Interviewer: What surface does this minibinder cover on its target, a predicted thioesterase from Pseudonocardiaceae?

Target: MTVVETIEGSGSKLVEDDDCATRWGNEGLHVLSTPSILGSMEKVCVDLMAPKLEPGEMTVGVDVQLAHLAPTPKGDTVTFEVVMRRDGRTIDVEFVATDSRGTVVSKGTHKRAIINKDRFLAKLAAMA

Starting binder: GESALAAVRQRFKEADDKGLILLSNTFEFPNGDIVRASVEAPPDDPNIVDKLKEQLRKQLKEVLGLSDEAAEAILKSDFKPVDYQVAKALANQ

This is the structural model for those sequences.
Amino acid sequence: MTVVETIEGSGSKLVEDDDCATRWGNEGLHVLSTPSILGSMEKVCVDLMAPKLEPGEMTVGVDVQLAHLAPTPKGDTVTFEVVMRRDGRTIDVEFVATDSRGTVVSKGTHKRAIINKDRFLAKLAAMA
Amino acid sequence: GESALAAVRQRFKEADDKGLILLSNTFEFPNGDIVRASVEAPPDDPNIVDKLKEQLRKQLKEVLGLSDEAAEAILKSDFKPVDYQVAKALANQ
Repeated sequence: MTVVETIEGSGSKLVEDDDCATRWGNEGLHVLSTPSILGSMEKVCVDLMAPKLEPGEMTVGVDVQLAHLAPTPKGDTVTFEVVMRRDGRTIDVEFVATDSRGTVVSKGTHKRAIINKDRFLAKLAAMA
Repeated sequence: GESALAAVRQRFKEADDKGLILLSNTFEFPNGDIVRASVEAPPDDPNIVDKLKEQLRKQLKEVLGLSDEAAEAILKSDFKPVDYQVAKALANQ
């Protein structure tokens, strides 16, 4: 049995042009895209984990379950609240995203793995 | 049952009502001991992680009875089981 660590924290994202559904072929639809919710949630996880990692370590996404529950127009801010449970090299995440009015925009679960960057890149280079 | 996120959302809301963000850290040790700390700070506070570590240091000393040196060793070891067992043994001397 190992030490289990839980981290509870948050981060925010201003919805900008590159975050909108227009990037994914929905012309004129200037609202936060589902892929951008995922990317922003992962960034919050990355930033919260960074101080907890050894030199040369990083986290990578392994799995996600996400519901996109409400639209968010460009110019609004979305706040991601996360609970990350680390057990060894595995991190299980629960998240919720809310807009400036408190509306739940998205929620779900996510799994991340802790890896050594140099070892991972060497493995990729060997595949070439 | 209720998710871990549901249990903490009230605390996130209380911090937000004050214009602050919440950062919390909990460690569950194999022997059942729990060490936890929370801090609230302005958004983008560059010292929030250091503030959290200081609160964790206090909790290690208060909950586990560790010396300053043992608590620092555990914080530097990132709570690895071997270093916890050594620090706990020293605290019991």

Designer: Its first strand pairs with the target's N-terminal strand, while its first helix lies over the neighbouring sheet, near target E81 and V96. The structures, and all the gains, losses and ties we discuss, are computed rather than measured.

Interviewer: How does the binder fare with D16R+L22H+P81G?

Designer: Helix residue D16 and loop residue P81 have no lasting target contact, and strand residue L22 only grazes target E8, G9 and S10. The mutant is predicted to strengthen binding and becomes the parent sequence. R16 forms a salt bridge with target E81, H22 hydrogen-bonds to target E8, and G81 makes no steady contact. Polar partners for those glutamates plausibly help, though no replacement is isolated.

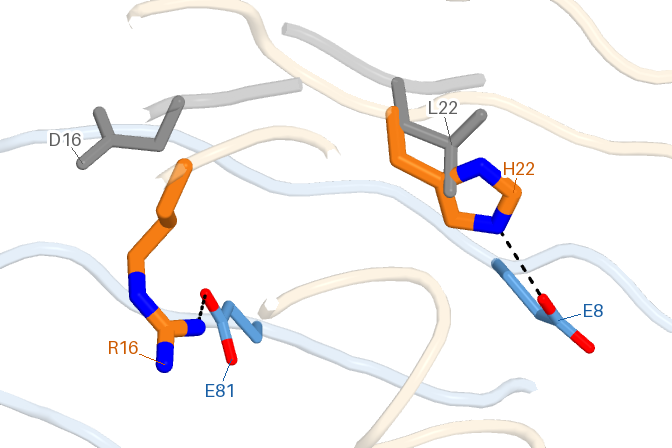
L22H and D16R beside target E8 and E81, with old side chains gray, new ones orange and target residues blue. In every panel, a dashed line is a polar contact in that particular model; the text counts only contacts that most of the models share.

Interviewer: What about R11Q+L23E?

Designer: R11, on the first helix, forms a salt bridge with target E8; L23 brushes target E8, G9 and L48. Predicted binding is essentially unchanged, so the parent sequence stays. Both new residues touch the target only lightly, suggesting that this salt bridge is dispensable.

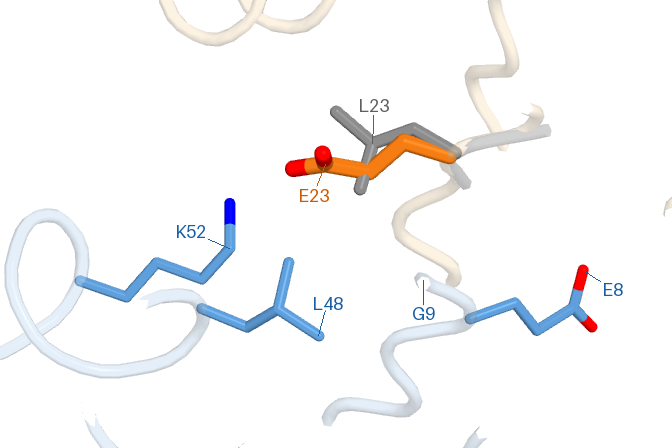
L23E with target E8, G9, L48 and K52.

Interviewer: And R16H+R36E?

Designer: R16 pairs with target E81, and R36, on the second strand, with target E8. This is a predicted loss. Neither new residue keeps a steady contact, probably because histidine is shorter and mostly neutral, while glutamate carries the same charge as the former partner.

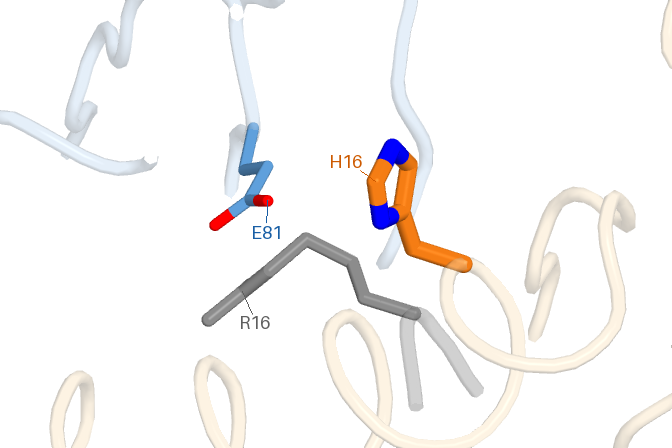
R16H near target E81.

Interviewer: What happens with S24N+N25S?

Designer: In the pairing strand, S24 hydrogen-bonds to target E8 through backbone and side chain, and N25 bonds to target E5 and K52. The swap ranks far lower. No reliable pose emerges, so it is only a guess that serine cannot reach N25's partners or that asparagine fits poorly at 24.

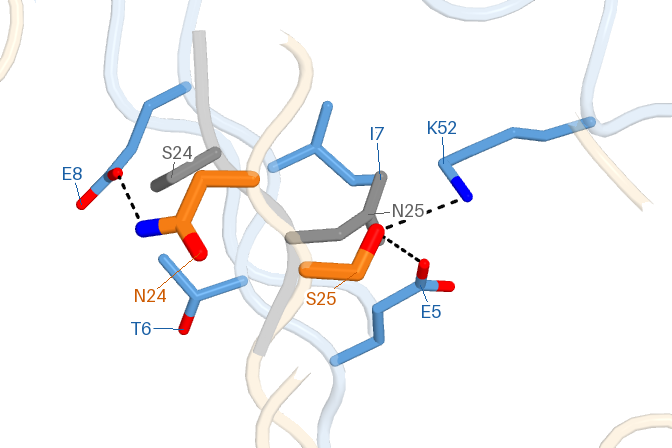
S24N and N25S with target E5, T6, E8 and K52.

Interviewer: Take F12A+H22K.

Designer: F12 packs from the first helix against target E8, G9 and E81, and H22 bonds to target E8. A large loss is predicted, with the binder's placement uncertain. Removing the phenyl ring could leave a hollow, but lysine may share the blame.

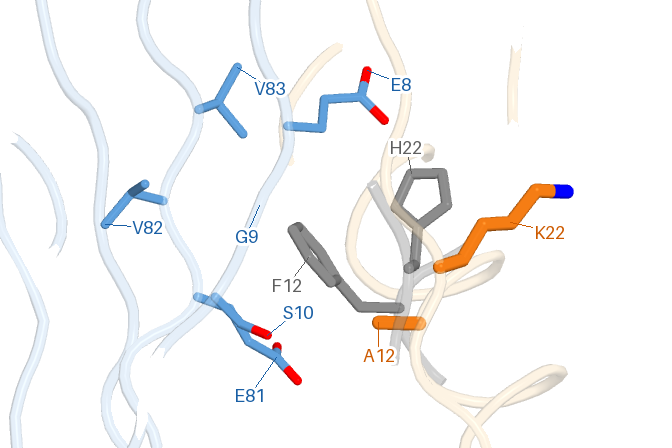
F12A and H22K, laid onto the earlier pose, with target E8, G9, E81 and V83.

Interviewer: What does S24A+D78L do?

Designer: S24 has its bonds to target E8, while D78, on the third helix, skims target P51 and K52. The pair ranks higher and is carried forward. A24 keeps the backbone bond and packs against E8, so the hydroxyl seems unnecessary. L78 hardly touches the target, but binder K80 and G81 gain backbone bonds to target P51, perhaps reflecting a better-seated helix end.

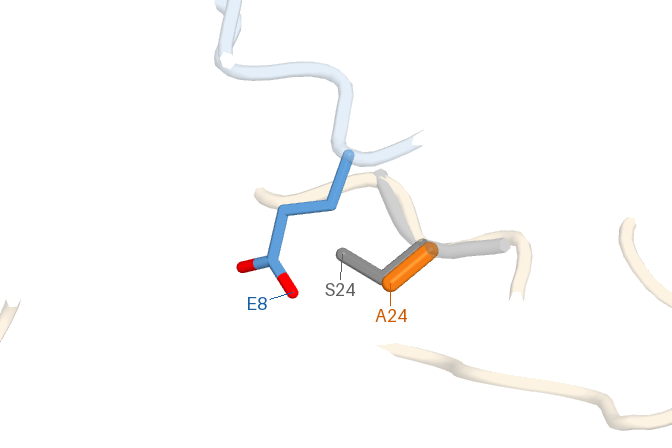
S24A beside target E8.

Interviewer: And R16Q+A24I?

Designer: R16 holds target E81, and A24 sits against target E8. These replacements are predicted to weaken binding greatly. The pose shifts: Q16 bonds to target S10 instead, I24 keeps only the backbone bond, and binder H22 and R36 release E8. Branched isoleucine may crowd that glutamate, compounding the lost charge.

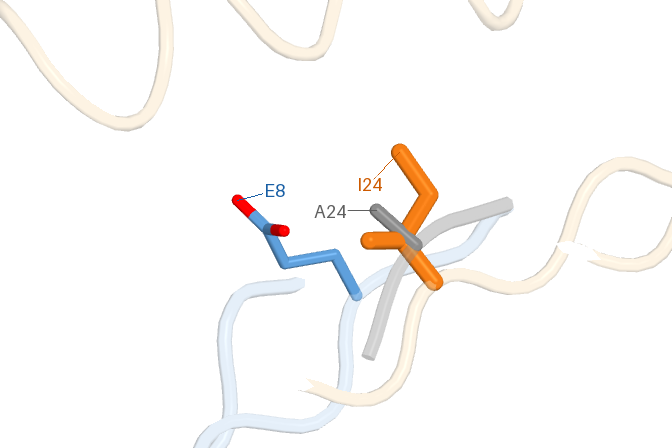
A24I beside target E8.

Interviewer: Where does V8I+R11E land?

Designer: Binder V8, on the first helix, packs against target E8 and V83, and R11 has its salt bridge with E8. The result is a predicted gain, making this the parent sequence. I8 still rests on E8, while E11 brings a like charge close, which should be unfavorable. Binder F12 adds packing against target S10 and V83, and R16 against target T79. That may compensate, but the contacts don't fully explain the gain.

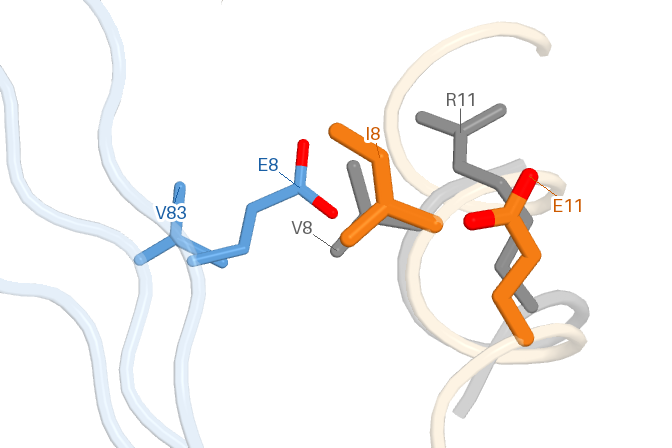
V8I and R11E with target E8 and V83.

Interviewer: How about L23V+P30Y?

Designer: L23 has only glancing contacts, and P30, in the loop after the pairing strand, lies against target M1 and T2. The mutant ranks much lower and has no trustworthy pose. Proline may shape that loop, though the cause is unresolved.

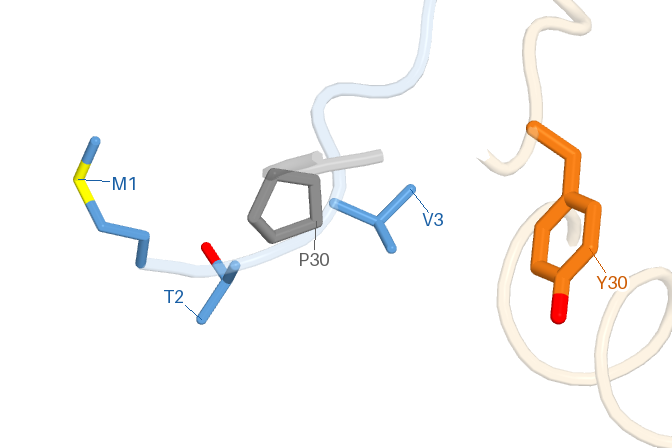
P30Y, laid onto the earlier pose, with target M1, T2 and V3.

Interviewer: What comes of R16K+H22P?

Designer: R16 pairs with target E81 and packs against T79 and T98; H22 bonds to target E8 and, through its backbone, S10. Predicted binding weakens sharply. K16 loses the salt bridge despite its charge, and P22 merely brushes target G9 and S10. Proline lacks a backbone NH, which probably disrupts strand pairing.

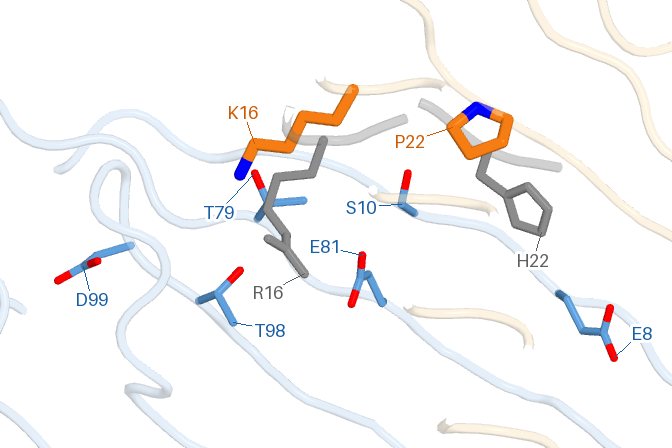
R16K and H22P with target E8, S10, T79, E81 and T98.

Interviewer: Consider T26S+E28R+V49A.

Designer: T26 and E28 pair through their backbones with target T6 and V4, and V49, on the second helix, packs against target P51. Together they give a large predicted loss. The backbone bonds survive, but A49 leaves P51, and binder F12, I21 and H22 lose contacts with target S10. Lost packing and serine's weaker preference for strands may both contribute.

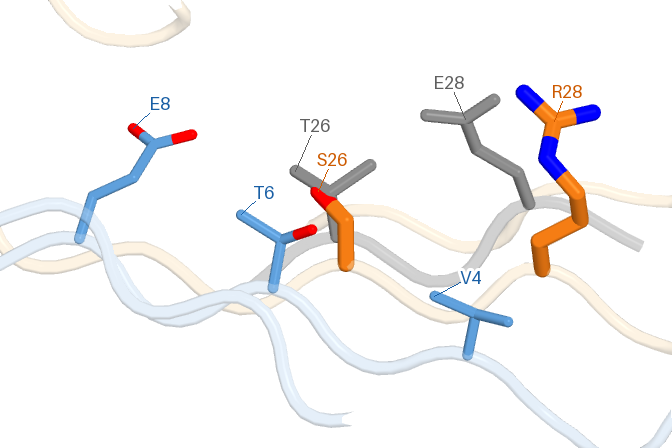
T26S and E28R with target V4, T6 and E8.

Interviewer: And L23K+F27I?

Designer: L23 grazes the target, while its strand neighbour F27 covers target V3 and E5. This ranks lower. K23 packs against target L48 and I27 keeps the same partners, but binder F79 loses its hold on target P51 and K52. The smaller side chain at 27 might disturb nearby packing.

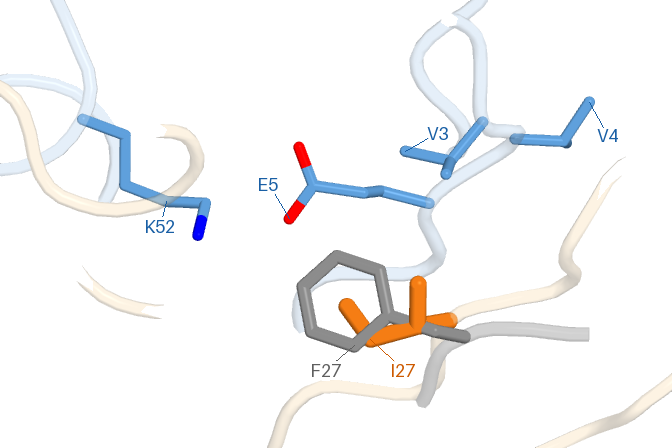
F27I with target V3, V4, E5 and K52.

Interviewer: What about F12Y+E28D?

Designer: F12 now spans target E8, G9, S10, E81 and V83, and E28 pairs with target V4. The mutant is predicted to weaken binding considerably. D28 keeps the backbone bond, but Y12 scarcely touches the target, and binder H22 loses its bond to E8. The site may lack room for a hydroxyl, although aspartate is also a poor strand former.

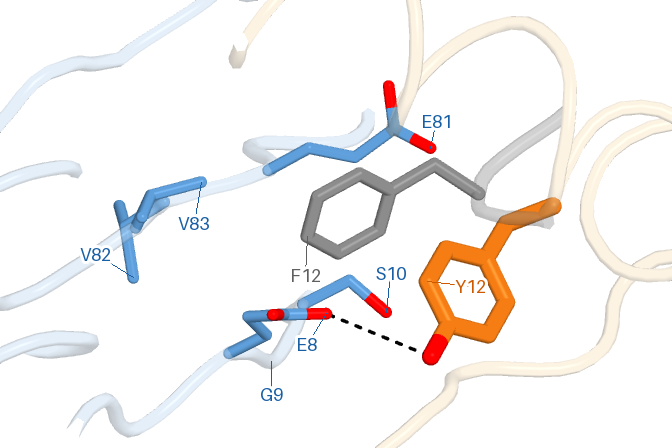
F12Y with target E8, G9, S10, E81 and V83.

Interviewer: How does L5N+R16Q+E28F fare?

Designer: L5, early in the first helix, now only brushes target E94; R16 engages target E81, T79 and T98, and E28 pairs with target V4. The combination ranks far lower. N5 grazes target R85, and F28 adds packing against V4. Neutral Q16 loses the salt bridge, a likely cost even though binder R9 picks up E81.

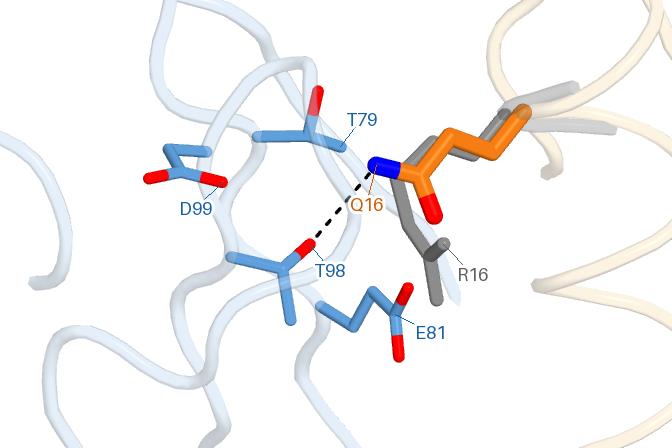
R16Q with target T79, E81, T98 and D99.

Interviewer: And R16F+P30R?

Designer: R16 has those same partners, and P30 rests on target M1 and T2. The predicted loss is large, with no dependable pose. Phenylalanine cannot form the salt bridge, and arginine may loosen the loop, but both explanations are tentative.

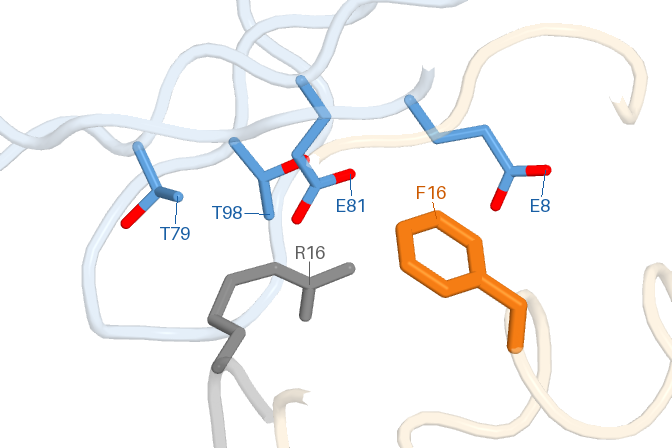
R16F, laid onto the earlier pose, with target E8, T79, E81 and T98.

Interviewer: What happens with A24S+N25M?

Designer: A24 lies against target E8, and N25 bonds to target E5, K52 and the T6 backbone. This mutant ranks much lower. The binder takes a different pose, with S24 bonding to target V62, D63 and V64, and M25 packing against V64. Earlier designs tolerate serine at 24, so losing asparagine's hydrogen bonds is the likelier cause.

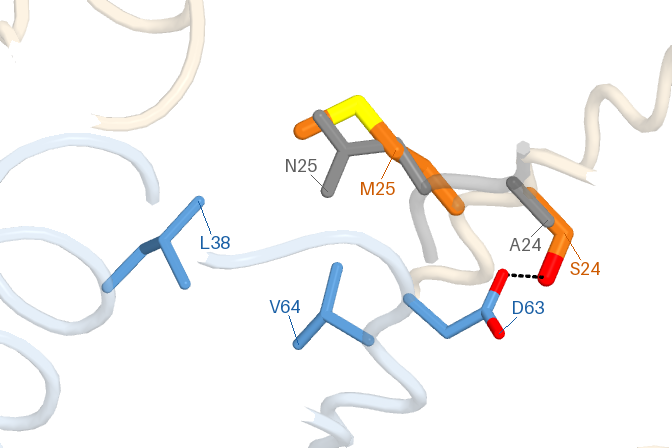
A24S and N25M, with the old binder laid onto the new pose, near target L38, D63 and V64.

Interviewer: Which design comes out best overall?

Designer: The one carrying V8I+R11E+D16R+L22H+S24A+D78L+P81G. It ranks far higher than the start, and its interface is confidently predicted.

Final binder: GESALAAIRQEFKEARDKGLIHLANTFEFPNGDIVRASVEAPPDDPNIVDKLKEQLRKQLKEVLGLSDEAAEAILKSLFKGVDYQVAKALANQ

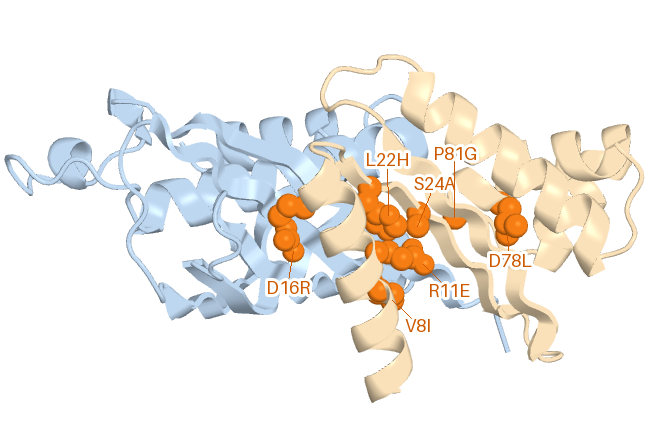
The whole final complex, with the target pale blue, the binder pale orange and side chains that differ from the start as orange spheres.

Interviewer: So what does this target want from a binder?

Designer: The predictions favor a strand whose positions 22, 24, 26 and 28 pair with target S10, E8, T6 and V4. Along it, they favor histidine at 22, a small residue at 24 and asparagine at 25 to bond with target E5 and K52. Phenylalanine at 12 supplies close packing, and arginines at 16 and 36 meet target E81 and E8, whereas 11 needs no positive charge. F27 and P30 cover the target's N-terminus, and V49 and F79 rest on target P51.

Since replacements come in groups, these individual preferences are inferences. The predictions argue against proline within the pairing strand, bulk at 24, alanine or tyrosine at 12, and giving up R16, N25 or P30.